# Side-chain replacements in a nanobody against a four-helix bundle protein

The starting design was a nanobody of 114 residues, set against the helices of its target, a four-helix bundle protein from the Patescibacteria group. All structures and binding effects described here were computed, and none was measured.

Target sequence: MIYDVTDPDVYNRAVKALKLVYNLEKQIPNSHFKLRVQLTSAAEGIPAHLAEGFAKRRFVKEWKRFLEIAMGSSDEVITHARVIEILAAHAQYIDKALCQKVIDEYKIISKQINKLRNNWIDYNKK

Starting nanobody: QVQLVESGGGLVQAGGSLRLSCAASGSISNVILAGWYRQAPGKQRELVAAIFQKSRTKYADSVKGRFTLSRDNAKNTVYLQMNSLKPEDTAVYYCNVYDDPIYWGQGTQVTVSS

Co-folded model of the target and the binder:
């Protein structure tokens, strides 16, 4: 794994979830190229921002800023997957069940990021 | 099932450059991540650089601006260009790919002398 022993559990989940996103992306035709790029860019951004923020976690404001960025990226994945789900209703080549798997997984990821942000204790705050 | 072979390590003076290569026995275009870790004696293995399937990159802070990760999917090869090398970069460098499971190379020694 590329994981540090100190990486948070949500990082591992976000990396594993990329498999779902790549499988969905393969079903999006070139006529929707921008949607494909937006989906994968947002999804890859989540573990990247989580890892960078965790490395800097002794600076609590920086850590929470990266958590907010990662959560925004996760919400973008959900938004793009909902658009793809609409396309799947009119196009048999897109697996609607996979769209829903992506939405459900990233809802969990967003909740876990938010919980991590809210529960992180700033022992240096006065 | 993917075998990884690193090359390009060696002895170099501080300030010098090396280019590491990691040749894979199979396609790496569909792996989730590919990259490099390093381990110095008595230390834990640490991430150096990683590249996601759609080419987003991640670097350890200690190597940002000095090291560049790249990938050639046609050759199934990952490269690490290491510039402005420091004695602190001395380590065994390991290539890896992740597509659940993770695959590791055998490692290549990089030694940076003062």
């Amino acid at each position: 794994m590329i994981y540090d022993v100190t990486d948070p559990d949500v990082y591992n989940r976000a990396v594993k979830a990329l498999k779902l996103v790549y499988n969905l992306e393969k079903q999006i035709p070139n006529s929707h190229f921008k949607l494909r790029v937006q989906l994968t860019s947002a999804a890859e951004g989540i573990p990247a921002h989580l890892a960078e923020g965790f490395a800097k976690r002794r600076f609590v404001k920086e850590w929470k800023r990266f958590l907010e960025i990662a959560m925004g990226s996760s919400d973008e994945v959900i938004t793009h997957a909902r658009v793809i789900e609409i396309l799947a209703a009119h196009a048999q080549y897109i697996d609607k069940a996979l769209c829903q798997k992506v939405i459900d997984e990233y809802k969990i990821i967003s909740k876990q990021i938010n919980k991590l942000r809210n529960n992180w204790i700033d022992y240096n705050k006065k | 099932q993917v075998q990884l072979v690193e090359s390009g390590g060696g002895l170099v003076q501080a300030g010098g450059s090396l280019r590491l290569s990691c040749a894979a026995s199979g396609s790496i275009s569909n792996v989730i991540l590919a990259g490099w870790y390093r381990q110095a004696p008595g230390k834990q293995r640490e991430l150096v650089a990683a590249i996601f399937q759609k080419s987003r990159t991640k670097y350890a802070d200690s190597v940002k601006g000095r090291f560049t990760l790249s990938r050639d999917n046609a050759k199934n090869t990952v490269y690490l260009q290491m510039n402005s090398l420091k004695p602190e970069d001395t380590a065994v460098y390991y290539c890896n790919v992740y597509d659940d499971p993770i695959y590791w190379g055998q490692g290549t020694q990089v030694t940076v002398s003062s």

Residues are numbered sequentially along each chain, without an antibody numbering scheme.

The CDR2 loop supplied much of the starting interface. Its F52 rested against target L18, E44 and P47, while its K54 lay along target Y22, T40 and E44 and formed a salt bridge with E25. Binder K58 hydrogen-bonded to target Y11. From CDR1, I32 met target L18 and Y22. From CDR3, Y98 touched target V15, and D99 paired with target K19.

Each trial altered the parent sequence, meaning the best design up to that point, and was judged against it.

## Trial 1: F52->N, K54->R, S55->Q and N96->D

In terms of predicted binding, these replacements were a large step backward from the parent sequence. The variant could not be placed reliably on the target, so its contacts were unknown. Exchanging the binder's F52 ring for a small polar amide plausibly cost nonpolar contact with target L18 and P47, but no single replacement could be blamed.

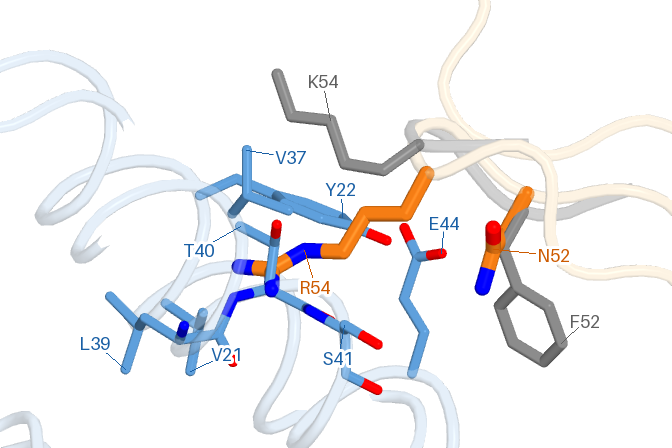
K54->R and F52->N, with the variant laid onto the earlier pose, showing old side chains in gray, new ones in orange and target residues, including Y22, T40 and E44, in blue. The close-ups each come from a single predicted structure, whose polar contacts are dashed; the text counts only contacts that most of the models share.

## Trial 2: L33->V, K54->R, K58->H and I102->E

There was reason to expect that this combination made binding stronger, and it became the parent sequence. The nanobody shifted on the target. Its R54 kept the salt bridge to target E25 but gave up lysine's contacts with T40 and E44. Where binder K58 had reached target Y11 and A51, histidine lay against A48 and H49 and hydrogen-bonded to E52. Binder V33 and E102 only grazed the surface.

In the new pose, binder F52 gained target A48, framework L47 reached target A51, and binder I32 exchanged target Y22 for V15. The benefit may have come from this reseating as a whole.

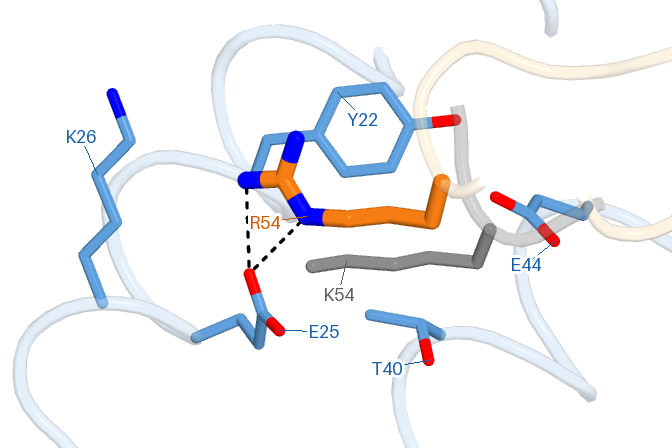
K54->R beside target Y22, E25, T40 and E44.

## Trial 3: R54->K

R54->K was expected to leave binding about as it was, and the parent sequence kept arginine. Lysine preserved the salt bridge to target E25 and recovered contact with T40 and E44. The pose moved, however, and the binder lost contacts with target A48 and A51. Either long, positive side chain apparently suited this acidic site, which suggested that K54->R alone had not produced the preceding gain.

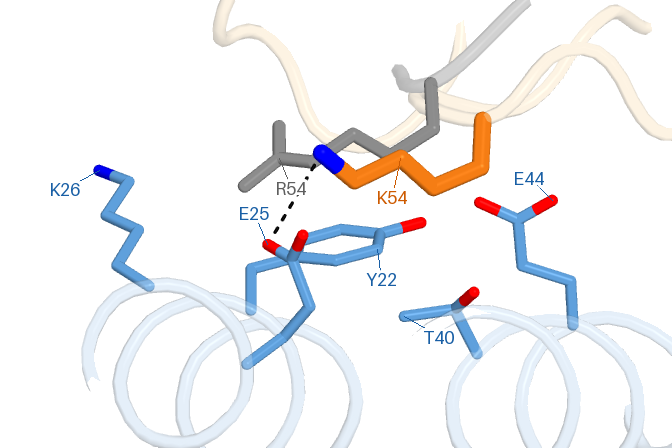
R54->K beside target Y22, E25, T40 and E44.

## Trial 4: I32->V

The I32->V variant's modelled affinity was lower than that of the parent sequence. Valine touched the same target residues as isoleucine, V15, L18 and K19, but elsewhere binder Y98 lost its contacts with target Y11 and N12, including a hydrogen bond. Being one carbon smaller, valine may have filled the patch less snugly.

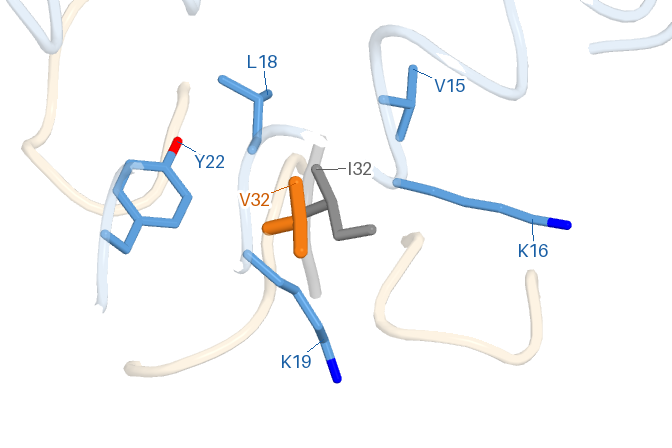
I32->V facing target V15, L18 and K19.

## Trial 5: F52->L, R54->S, Y59->H and Y98->F

Predicted binding after these replacements was reduced. Binder L52 retained target L18 and E44 but lost P47 and A48. Binder S54 hydrogen-bonded to target E44, while the salt bridge to E25 and the contact with Y22 disappeared. Binder H59 lost tyrosine's faint contact with target E52, and binder F98 met target V15 and K16 but left Y11 and N12. The smaller side chains at 52 and 54 offered a likely explanation, although the pose also shifted and the effects could not be separated.

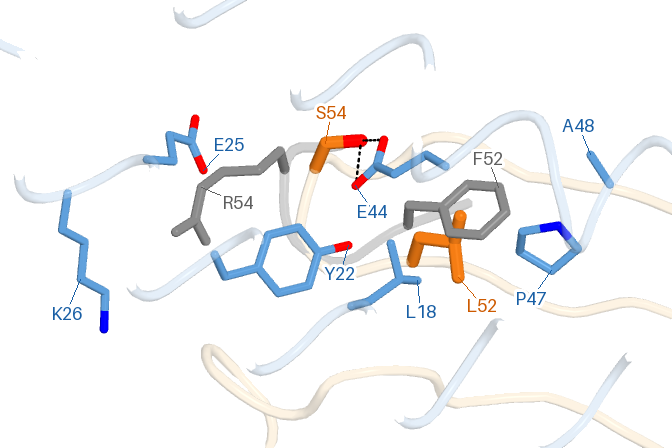
F52->L and R54->S among target L18, Y22, E25, E44, P47 and A48.

## Trial 6: F52->I

For computed binding, F52->I was a large step backward from the parent sequence. Phenylalanine had spanned target L18, E44, P47 and A48, whereas isoleucine yielded no dependable pose. Because this replacement was made alone, it indicated that hydrophobicity was insufficient here. The site probably favored a broad, flat ring over a chain branched close to the backbone.

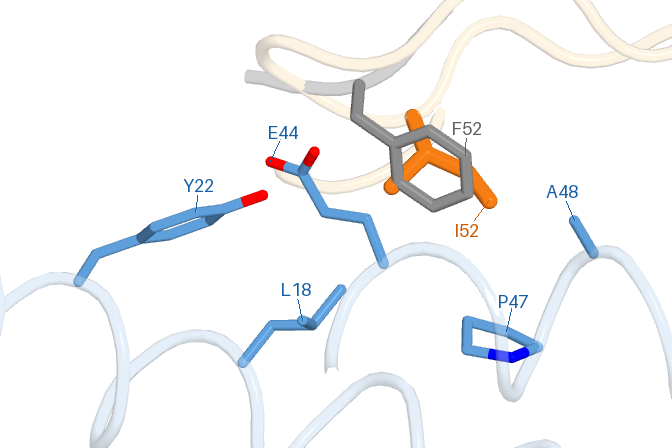
F52->I near target L18, E44, P47 and A48.

## Trial 7: I32->L and Y98->F

There were grounds to expect stronger binding from I32->L with Y98->F, and both entered the parent sequence. Binder L32 kept target V15 and K19 and reached Y22 in place of L18. Binder F98, lacking tyrosine's hydroxyl, lost the hydrogen bond to target N12 but stayed against Y11, N12 and V15 and added K16. Binder V33 also settled against target V15. Together, the replacements appeared to improve the nonpolar fit along this helix.

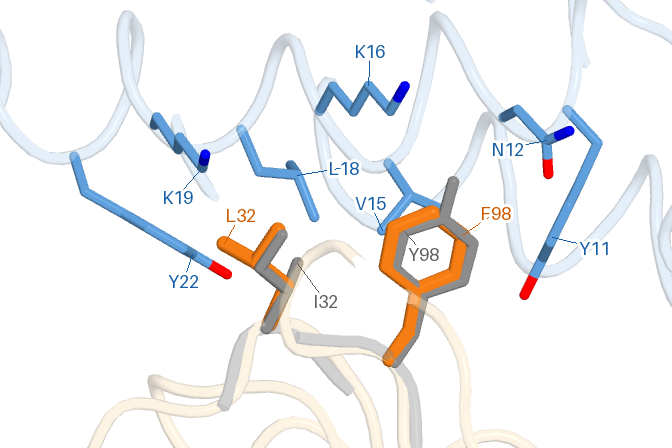
I32->L and Y98->F along target Y11, N12, V15, K16, K19 and Y22.

## Trial 8: L32->V

L32->V was expected to weaken binding greatly. Valine fell back from target Y22 to L18, and binder V33 lost its hold on target V15. The salt bridge with target K19 passed from binder D100 to D99. Valine had now fared worse than both isoleucine and leucine, implying that position 32 needed more nonpolar bulk and reach than it could supply.

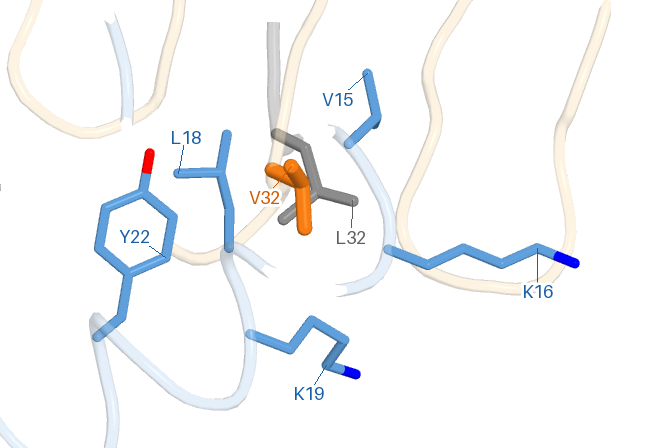
L32->V facing target V15, L18, K19 and Y22.

## Trial 9: F52->H and R56->K

The predicted affinity of this variant was far lower than that of the parent sequence. Binder H52 touched target E44 and hydrogen-bonded to its backbone, but no longer covered L18, P47 or A48. Binder K56 kept arginine's contacts with target S41 and E44 and added a hydrogen bond to S41. The lost contacts made position 52 the likelier cause: new hydrogen bonds seemingly could not make up for a smaller, more polar ring.

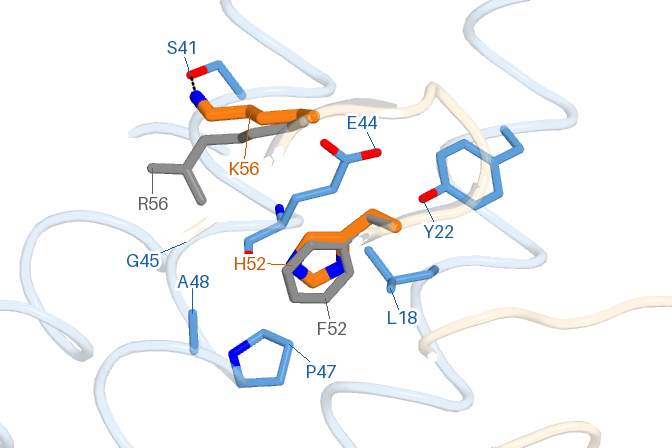
F52->H and R56->K near target L18, S41, E44, P47 and A48.

## Trial 10: F52->L and F98->V

After F52->L and F98->V, computed binding was reduced. Binder L52 again fell short of target P47 and A48. Binder V98 merely brushed target V15, where phenylalanine had also covered Y11, N12 and K16. As the pose shifted, framework L47 left target A51 and E52, and framework Q44 lost a hydrogen bond to target R57. The loss of either ring could have contributed.

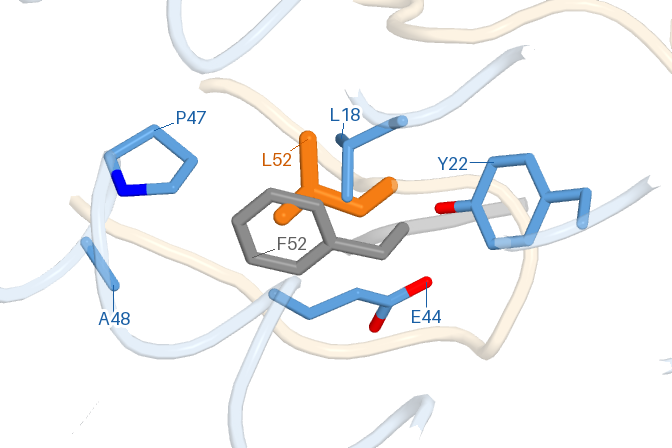
F52->L near target L18, E44, P47 and A48.

## Trial 11: Q53->L and F98->Y

In terms of predicted binding, this pair was neither a gain nor a loss, and the parent sequence stood. Binder L53 leaned on target Y22 as glutamine had. Binder Y98 regained its hydrogen bond to target N12 and kept Y11 and V15, but lost K16. Unless opposing effects cancelled, position 53 tolerated leucine and position 98 accepted either aromatic ring.

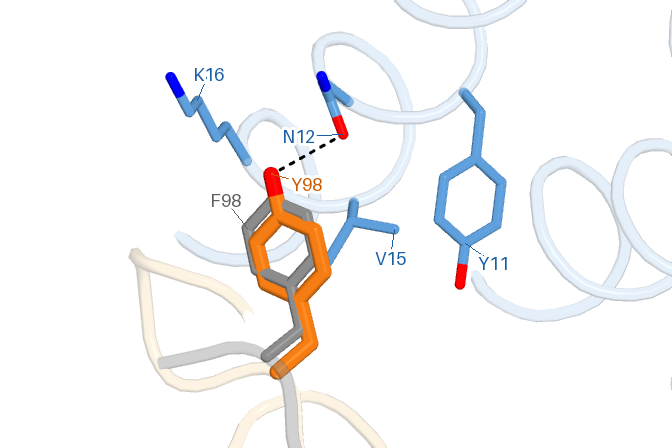
F98->Y beside target Y11, N12, V15 and K16.

## Trial 12: L32->D, V33->T, H58->K and Y59->T

There was reason to expect that these replacements made binding much weaker. No trustworthy pose emerged. In the parent sequence, binder L32 and V33 both lay against target V15, a poor partner for a carboxylate or a hydroxyl, so their new polarity may have been costly. Removing binder H58 from target A48, H49 and E52 may also have mattered.

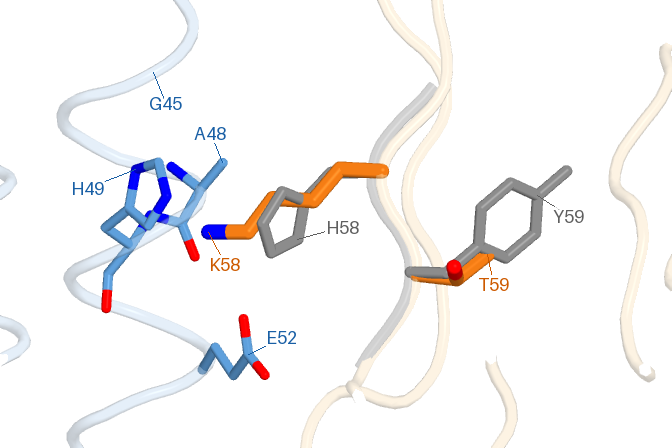
H58->K and Y59->T, with the variant laid onto the earlier pose, near target G45, A48, H49 and E52.

## Trial 13: L32->Q and R56->H

L32->Q with R56->H was expected to weaken binding sharply. Binder Q32 touched target V15, L18 and K19 but missed Y22, and binder H56 kept target E44 but lost S41. The salt bridge between binder D100 and target K19 also vanished. A polar amide on a largely nonpolar patch was a plausible liability, although the shorter side chain at 56 could have shared responsibility.

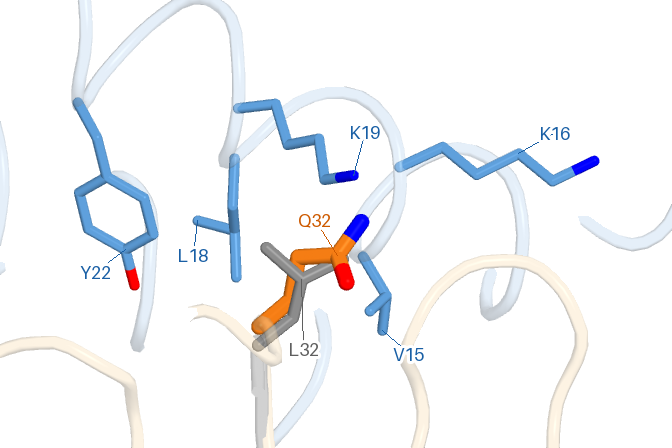
L32->Q facing target V15, L18, K19 and Y22.

## Trial 14: R54->Y and H58->T

Compared with the parent sequence, this variant had lower modelled affinity. Binder Y54 spread across target Y22, E25, T40 and E44, but offered E25 a neutral hydrogen bond in place of a salt bridge. Binder T58 kept target A48 while losing H49 and the hydrogen bond to E52. The pose shifted, and framework L47 left target A51 and E52. Broader contact at 54 apparently did not offset these combined losses.

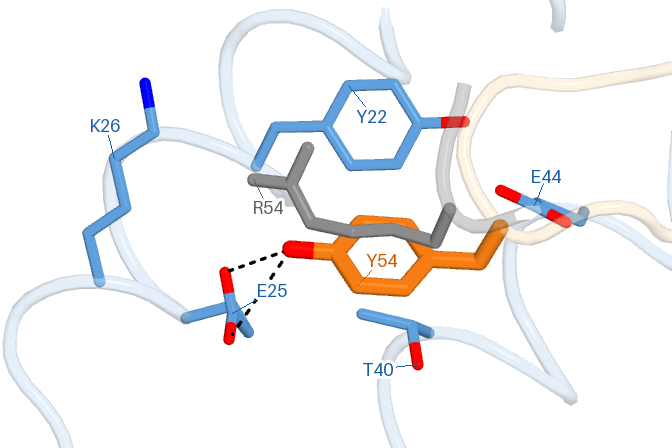
R54->Y beside target Y22, E25, T40 and E44.

## Trial 15: S55->Y

Predicted binding after S55->Y was improved, and the variant became the parent sequence. Serine had made no lasting contact, whereas tyrosine lay against target E25, V37 and T40, hydrogen-bonded to E25 and formed a backbone hydrogen bond with E44. Its binder neighbors R54 and R56 also gained backbone hydrogen bonds with target E44. The ring probably helped by covering unused surface and seating the loop more closely, while leaving the adjacent salt bridge intact.

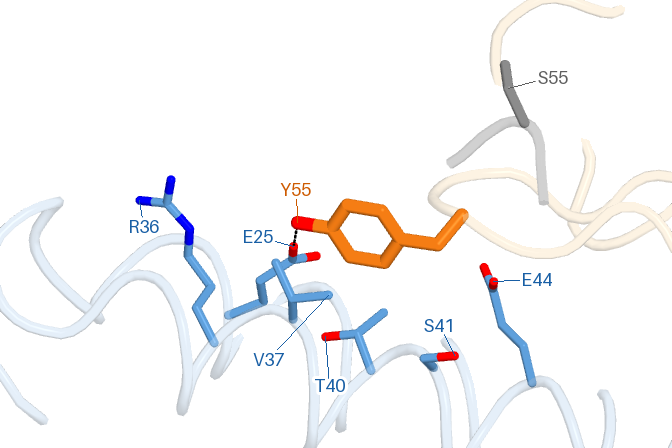
S55->Y, with the old binder laid onto the new pose, near target E25, V37, T40 and E44.

## Trial 16: F52->G and Y55->I

In predicted binding, F52->G with Y55->I was a large step backward, and the parent sequence was retained. The variant found no reliable placement. Glycine removed the side chain that had covered target L18, P47 and A48 and may have loosened the loop, while isoleucine had no hydroxyl to offer target E25. The result agreed with the earlier losses at position 52, without revealing each replacement's share.

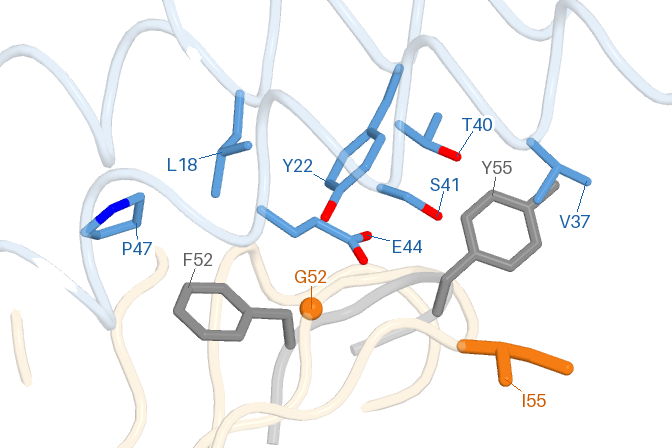
Y55->I and F52->G among target L18, V37, T40, E44 and P47.

## The resulting design

The best design overall came from trial 15, and its predicted binding was far better than that of the starting nanobody. It carried I32->L, L33->V, K54->R, S55->Y, K58->H, Y98->F and I102->E, and its interface was modelled with confidence.

Final nanobody: QVQLVESGGGLVQAGGSLRLSCAASGSISNVLVAGWYRQAPGKQRELVAAIFQRYRTHYADSVKGRFTLSRDNAKNTVYLQMNSLKPEDTAVYYCNVFDDPEYWGQGTQVTVSS

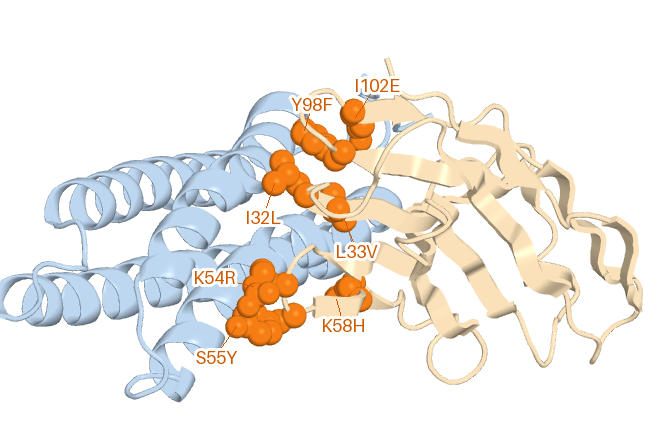
The final complex, with the target in pale blue, the binder in pale orange and side chains that differ from the start as orange spheres.

## What the target favored in a binder

The predictions favored well-fitted nonpolar side chains along the target helix running from Y11 to Y22. These were leucine at binder position 32, reaching from target V15 to Y22, and phenylalanine or tyrosine at binder position 98. Phenylalanine at binder position 52 linked target L18 on that helix with E44, P47 and A48 on its neighbor.

Around this core, the predictions favored arginine or lysine at binder position 54 to pair with target E25, and tyrosine at 55 to hydrogen-bond to the same glutamate while covering target V37 and T40. The best design also set binder H58 against target A48, H49 and E52, and binder D100 against target K16 and K19, although neither was tested alone.

The changes to avoid, by these predictions, were chiefly those that shrank the core or made it polar. Every variant lacking binder F52 fared worse, as did every variant with valine, aspartate or glutamine at 32 or without a positive charge at 54, though many carried other replacements too. Added hydrogen bonds did not rescue variants that gave up the core's nonpolar contacts.